User: How does this nanobody sit on its target, a SnoaL-like domain protein from Jannaschia?

Target: MTDTDTNTAAAALRAEVAAWMGALDGGDLEGVLACCHDDIVLANAGSPTDRGLGTMRECYAPRIADFDIRSGWDEETLVVHGGTGVVVGRYAVSMTPKDGGEIREIAGRVALTCVRGADGRWRMLADVDNT

Starting nanobody: QVQLVESGGGLVQPGGSLRLSCAASRSITFFDVMGWYRQAPGKERESVASHYVRDSTKYADSVKGRFTISRDNAKNTVYLQMNSLKPEDTAVYYCTTRKILDEDESWGQGTQVTVSS

Folding the sequences together gives this model.
């Protein structure tokens, strides 16, 4: 394993995670979905395990439509092995209703499993969190 | 346990400005909600401003457009910039903190702001 190849892949993976959060903060639903593999798995605390971009759209579209979202991210570890990457970190989200009301707070620790596609781009294949 | 120390209060004329500071004894991160409350004589304490993740903020209606909450992570300090001060802003101002999703707040000892002509 060469340092240069691993460092470049890791930097690209870190940039994709940042792009995902940036799309969310910008209310860019299509940008959020573009960071996801078609077969993405969601296993979020308190929710049943679910799959696919349709599930991602159903989950995020109402949030983006009804809230101004701000997120924070503290990366704990990032591992790249071939075409597979794992990023573990802590997150905090404030969701401010656009029509007024109480800010909703979300926080937790997430493990993201990402894969590199034929186009060379990293996409999230699994999003598993706890609180 | 976190210690919060407010400073910057004082006497100011109506229309004036003050900047309150609150120094925290530990690192303040995205996981900390910082706030300012005030209590005027004979009144209940009221929330003035809250600072959530990044630039997510909430203000009491009576101070919107006049007060700004901000933080400096490098200094573990939160600020309240108070402009266009009115006599009804006279109160003891308290800095508060809690973890995101937590309701157990820590409080500073307060700093007096007096607005009078």

Model: Its three CDR loops lie mostly against target strands. In CDR1, F30 rests on target G72, and F31 on R90, Y91 and A92. In CDR2, Y52 meets target I103 and E105, while V53 covers target S71 and A92 through S94, with a backbone hydrogen bond to S94. R54 hydrogen-bonds to the target's S71 backbone, and D55 and K58 form salt bridges with target R70 and E102, respectively. In CDR3, R98, I100 and L101 converge on target E105.

All structures here are computed, and outcomes reflect a prediction model's rating of each interface, not measurements. Numbering runs sequentially along each chain, without an antibody scheme.

User: What comes of changing the binder's R to S at position 54, R to N at 98 and I to D at 100?

Model: The predicted effect is strongly negative. The old side chains supply a hydrogen bond to target S71, plus a salt bridge and packing at target E105. The variant cannot be placed reliably, but D100 might repel that glutamate.

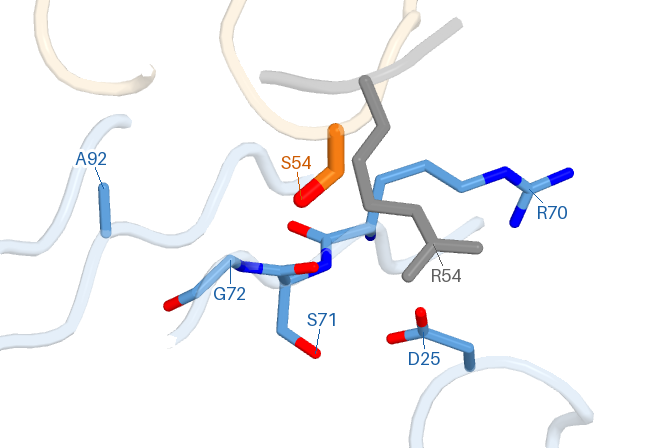
R to S at position 54, overlaid on the earlier pose, with the old side chain gray, the new one orange and target residues, including R70 and S71, blue. These views use one predicted model apiece and draw its polar contacts as dashes; the text goes by what most predictions agree on, which may be fewer bonds.

User: And F to Y at position 30, R to W at 54 and S to D at 56?

Model: This variant is inferior by the score. It adds a hydroxyl to the ring on target G72, replaces the arginine bonding to target S71, and puts a charge at the interface's edge. With no trustworthy pose, the cause stays open.

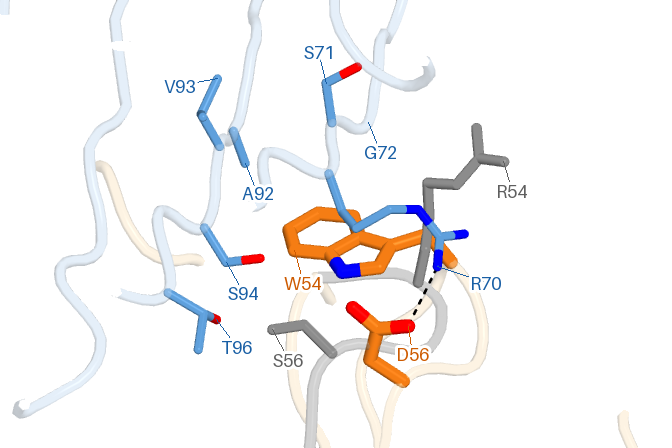
R to W at position 54 and S to D at 56, near target R70, S71 and S94.

User: What about L to Y at position 101?

Model: That is computed to be highly unfavorable. L101 lies against target E105 and A107, and its backbone bonds to E105. Tyrosine may be too bulky there, though its placement is uncertain.

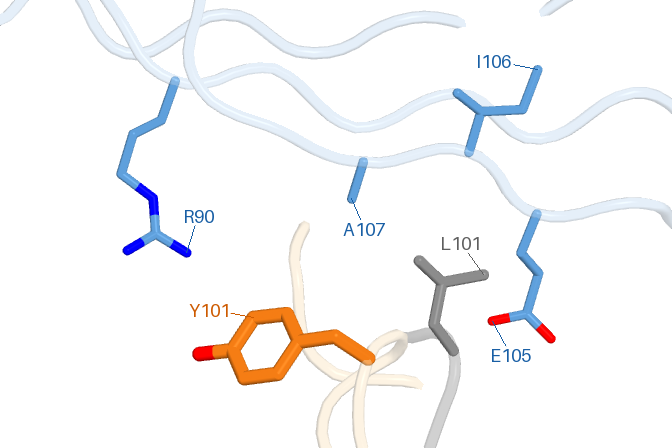
L to Y at position 101, overlaid on the earlier pose beside target E105 and A107.

User: How about R to K at position 54 with K to R at 58?

Model: The predicted effect is positive, making this the current lead. K54 keeps the bond to target S71, lies along target R70 and gains a salt bridge to target D25. Position 58 gives up its bridge to target E102. The new charge pair may outweigh the old, but neither change is isolated.

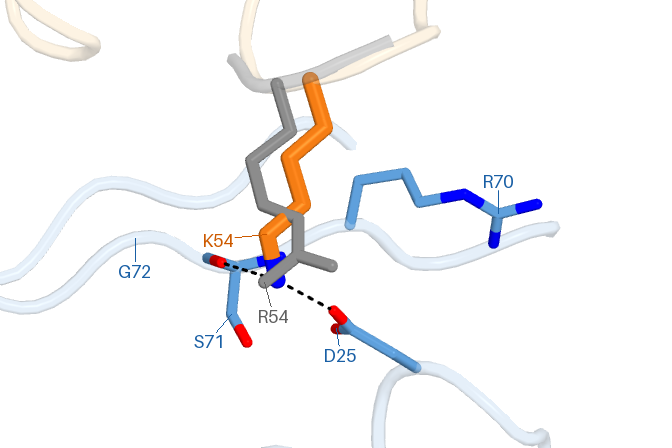
R to K at position 54, with target D25, R70 and S71.

User: What does S to A at position 56 do?

Model: It is superior by the score and carries forward. Serine only grazes target R70, S94 and T96, whereas alanine settles against R70. A methyl group plausibly suits the hydrocarbon stretch of arginine better than an unpaired hydroxyl does.

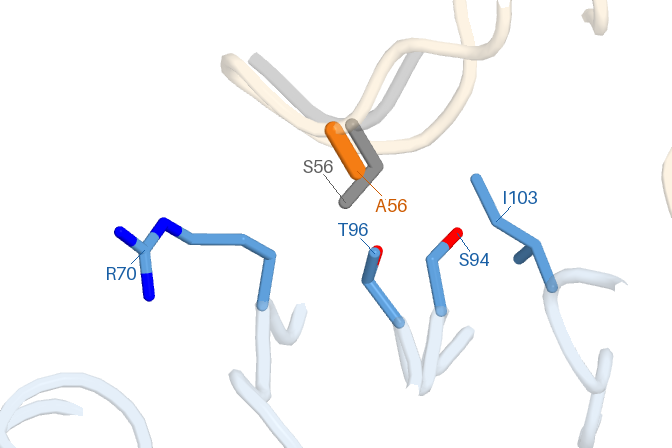
S to A at position 56, with target R70, S94 and T96.

User: And V to I at position 53?

Model: The change is computed to be strongly unfavorable. Isoleucine still touches target R70, S71 and A92, but loses valine's packing and backbone bond with S94. Binder F30 also leaves target G72 and W73, and F31 leaves target D74. In this setting, the extra carbon may shift both loops.

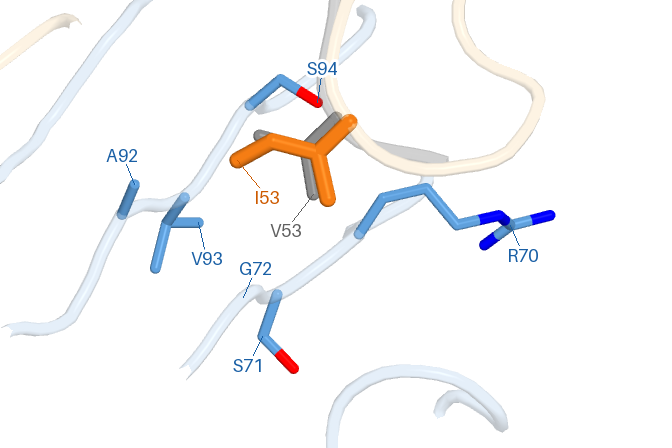
V to I at position 53, with target S71, A92 and S94.

User: What about F to W at position 31, V to I at 53 and R to H at 58?

Model: Together they have a positive predicted effect, and all three enter the current lead. W31 keeps the contacts with target R90, Y91 and A92 and hydrogen-bonds to target D74, which phenylalanine's ring cannot do. I53 lacks valine's backbone bond but now reaches both V93 and S94 on the target, while H58 stays peripheral. Isoleucine's effect apparently depends on the accompanying changes, and none earns sole credit.

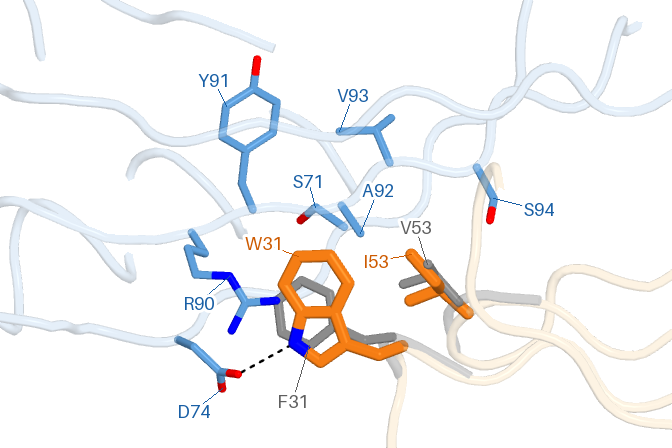
V to I at position 53 and F to W at 31, with target D74, A92 and S94.

User: How do W to F at position 31, I to V at 53 and K to N at 54 fare?

Model: The result is far inferior by the score. No dependable pose emerges, but phenylalanine cannot keep the hydrogen bond to target D74, nor neutral asparagine the salt bridge to target D25.

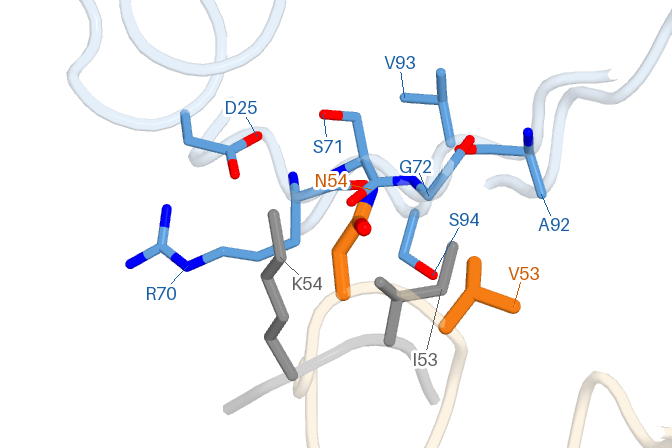
I to V at position 53 and K to N at 54, overlaid on the earlier pose near target D25, S71 and S94.

User: And F to L at position 30 with I to R at 53?

Model: The predicted effect is sharply negative. In the current lead, F30 spans target G72, W73, D74 and A92, and I53 covers the adjoining strand surface. The new arrangement is unresolved, but a long, charged arginine probably fits poorly there, beside target R70.

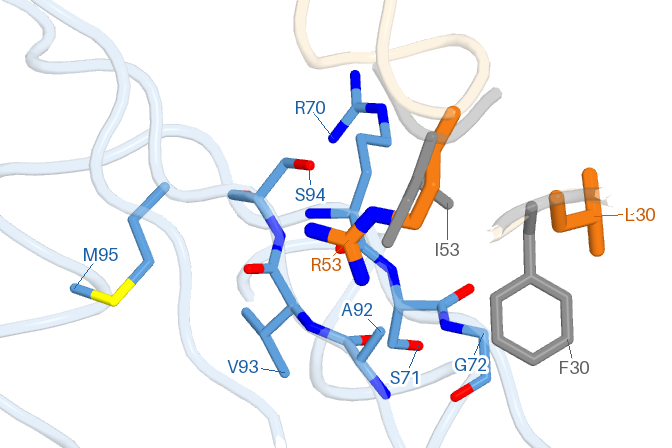
I to R at position 53 and F to L at 30, overlaid on the earlier pose near target R70, G72 and A92.

User: What happens with L to I at position 101?

Model: It is computed to be unfavorable. Isoleucine retains leucine's contacts and adds target I106, but binder I53 loses touch with target S94. Branching closer to the backbone may disturb the fit elsewhere.

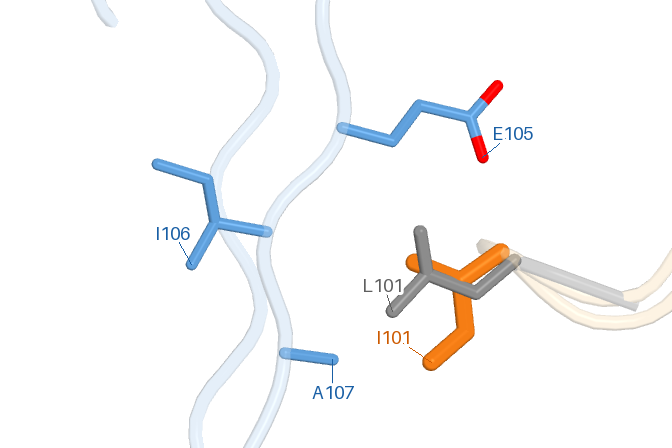
L to I at position 101, with target E105, I106 and A107.

User: What about W to F at position 31, I to V at 53 and H to E at 58?

Model: By the score, this trial is greatly inferior. E58 gains a hydrogen bond to the target's I103 backbone, and V53 recovers its bond to target S94. However, the hydrogen bond to target D74 disappears, as does binder D55's salt bridge to target R70. Those losses may matter more.

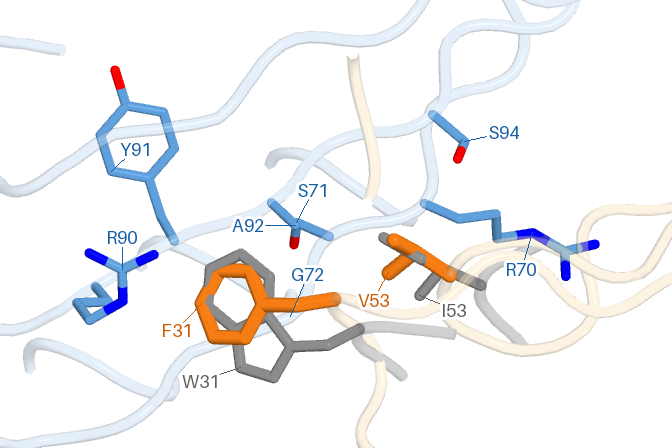
I to V at position 53 and W to F at 31, with target R90, A92 and S94.

User: And Y to G at position 52 with R to L at 98?

Model: A large negative effect is predicted. The pair removes the ring resting on target I103 and E105, along with the charge pairing with E105. Either loss could be responsible, and the variant has no reliable placement.

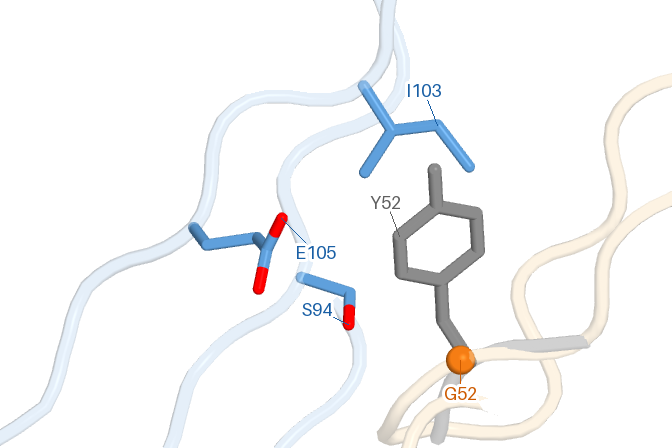
Y to G at position 52, overlaid on the earlier pose beside target I103 and E105.

User: How about F to S at position 30, V to R at 33 and R to H at 98?

Model: These are computed to be very unfavorable. F30's broad contact surface goes, a large arginine replaces a valine that merely brushes target E105, and short, mostly neutral histidine is unlikely to keep R98's salt bridge. The pose is too uncertain to separate these explanations.

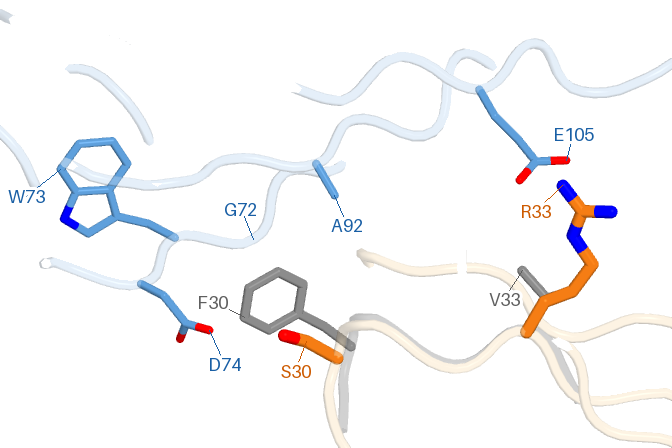
F to S at position 30 and V to R at 33, overlaid on the earlier pose near target W73 and E105.

User: What does K to G at position 54 do?

Model: It leaves the design far inferior by the score. Glycine makes a backbone bond to target R70 but loses lysine's links to target D25 and S71. Binder W31, D55 and L101 also lose their polar links to target D74, R70 and E105, respectively, suggesting that lysine helps position the whole interface.

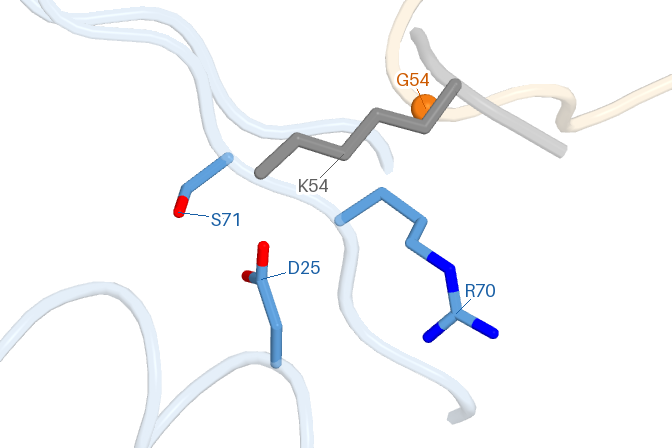
K to G at position 54, with target D25, R70 and S71.

User: And F to S at position 30 alone?

Model: Its predicted effect is strongly negative. The new contacts are uncertain, but small, polar serine presumably cannot replace a ring spread over target G72, W73, D74 and A92. Glycine leaves the strand's backbone exposed, which often suits a flat aromatic partner.

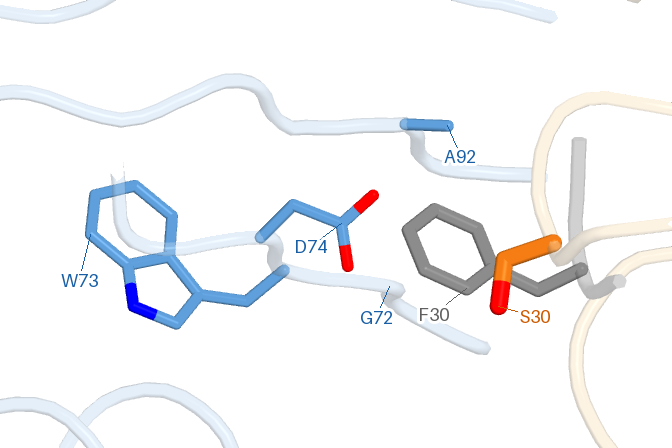
F to S at position 30, with target G72, W73, D74 and A92.

User: What about A to H at position 56 with L to I at 101?

Model: The combination is computed to be unfavorable. H56 reaches beyond target R70 to I69 and M95 and hydrogen-bonds to target S94 and T96, while I101 again adds target I106. These gains do not explain the result, although the change at 101 is also unfavorable alone.

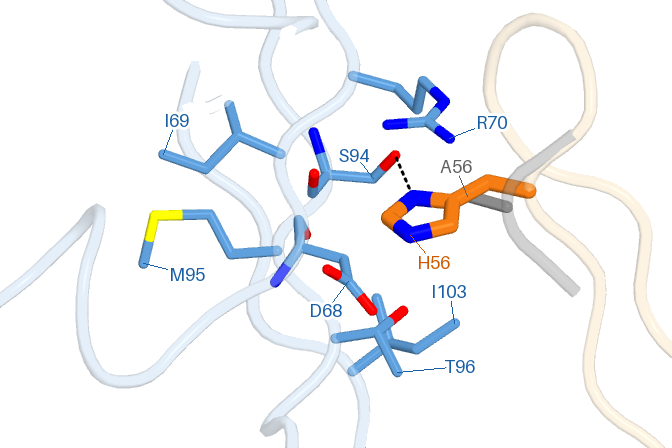
A to H at position 56, with target R70, S94 and T96.

User: And Y to K at position 52?

Model: That variant is far inferior by the score and lacks a credible pose. Lysine could in principle pair with target E105, but its charge seems a poor substitute for a ring lying across target I103 and E105.

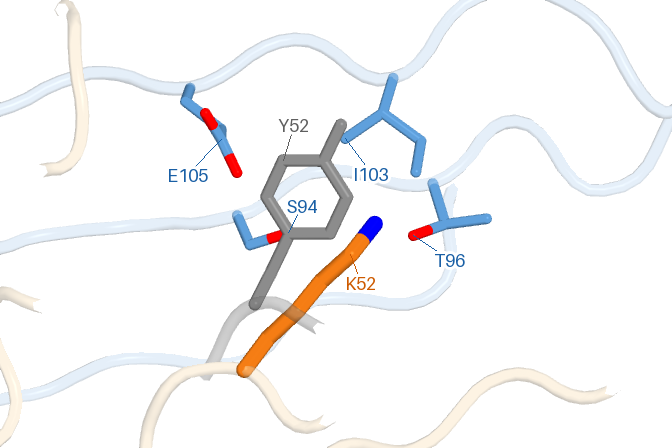
Y to K at position 52, with target I103 and E105.

User: Which design comes out best overall?

Model: The current lead, which is far superior to the start by the score and has a confidently predicted interface. It carries F to W at position 31, V to I at 53, R to K at 54, S to A at 56 and K to H at 58.

Its sequence is: QVQLVESGGGLVQPGGSLRLSCAASRSITFWDVMGWYRQAPGKERESVASHYIKDATHYADSVKGRFTISRDNAKNTVYLQMNSLKPEDTAVYYCTTRKILDEDESWGQGTQVTVSS

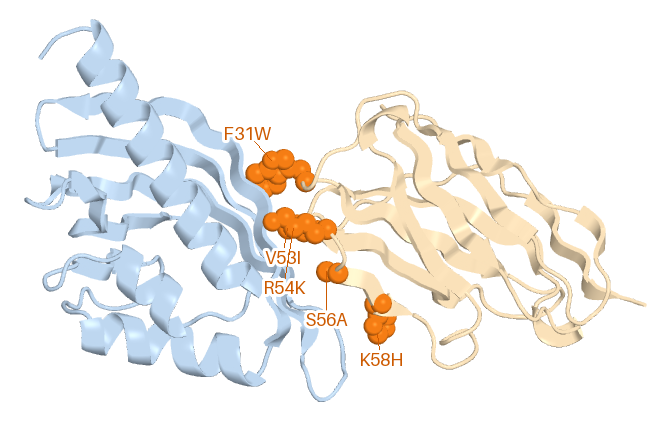
The final complex, with the target pale blue, the binder pale orange and side chains differing from the start as orange spheres.

User: What does this target want from a binder?

Model: The predictions favor aromatic and aliphatic side chains across its strands: F30 over target G72, W31 bonding to target D74, Y52 on target I103 and E105, and L101 by target A107. I53 is favored in the company of W31 and H58, and small A56 suits target R70. Around these, the modelled interface pairs binder K54, D55 and R98 with target D25, R70 and E105, respectively, though only K54 is tested alone.

They disfavor removing the rings at 30 or 52, stripping away lysine at 54, putting tyrosine or isoleucine at 101, and introducing I53 by itself. Extra contacts at one position do not ensure better predicted binding, especially when others are lost elsewhere.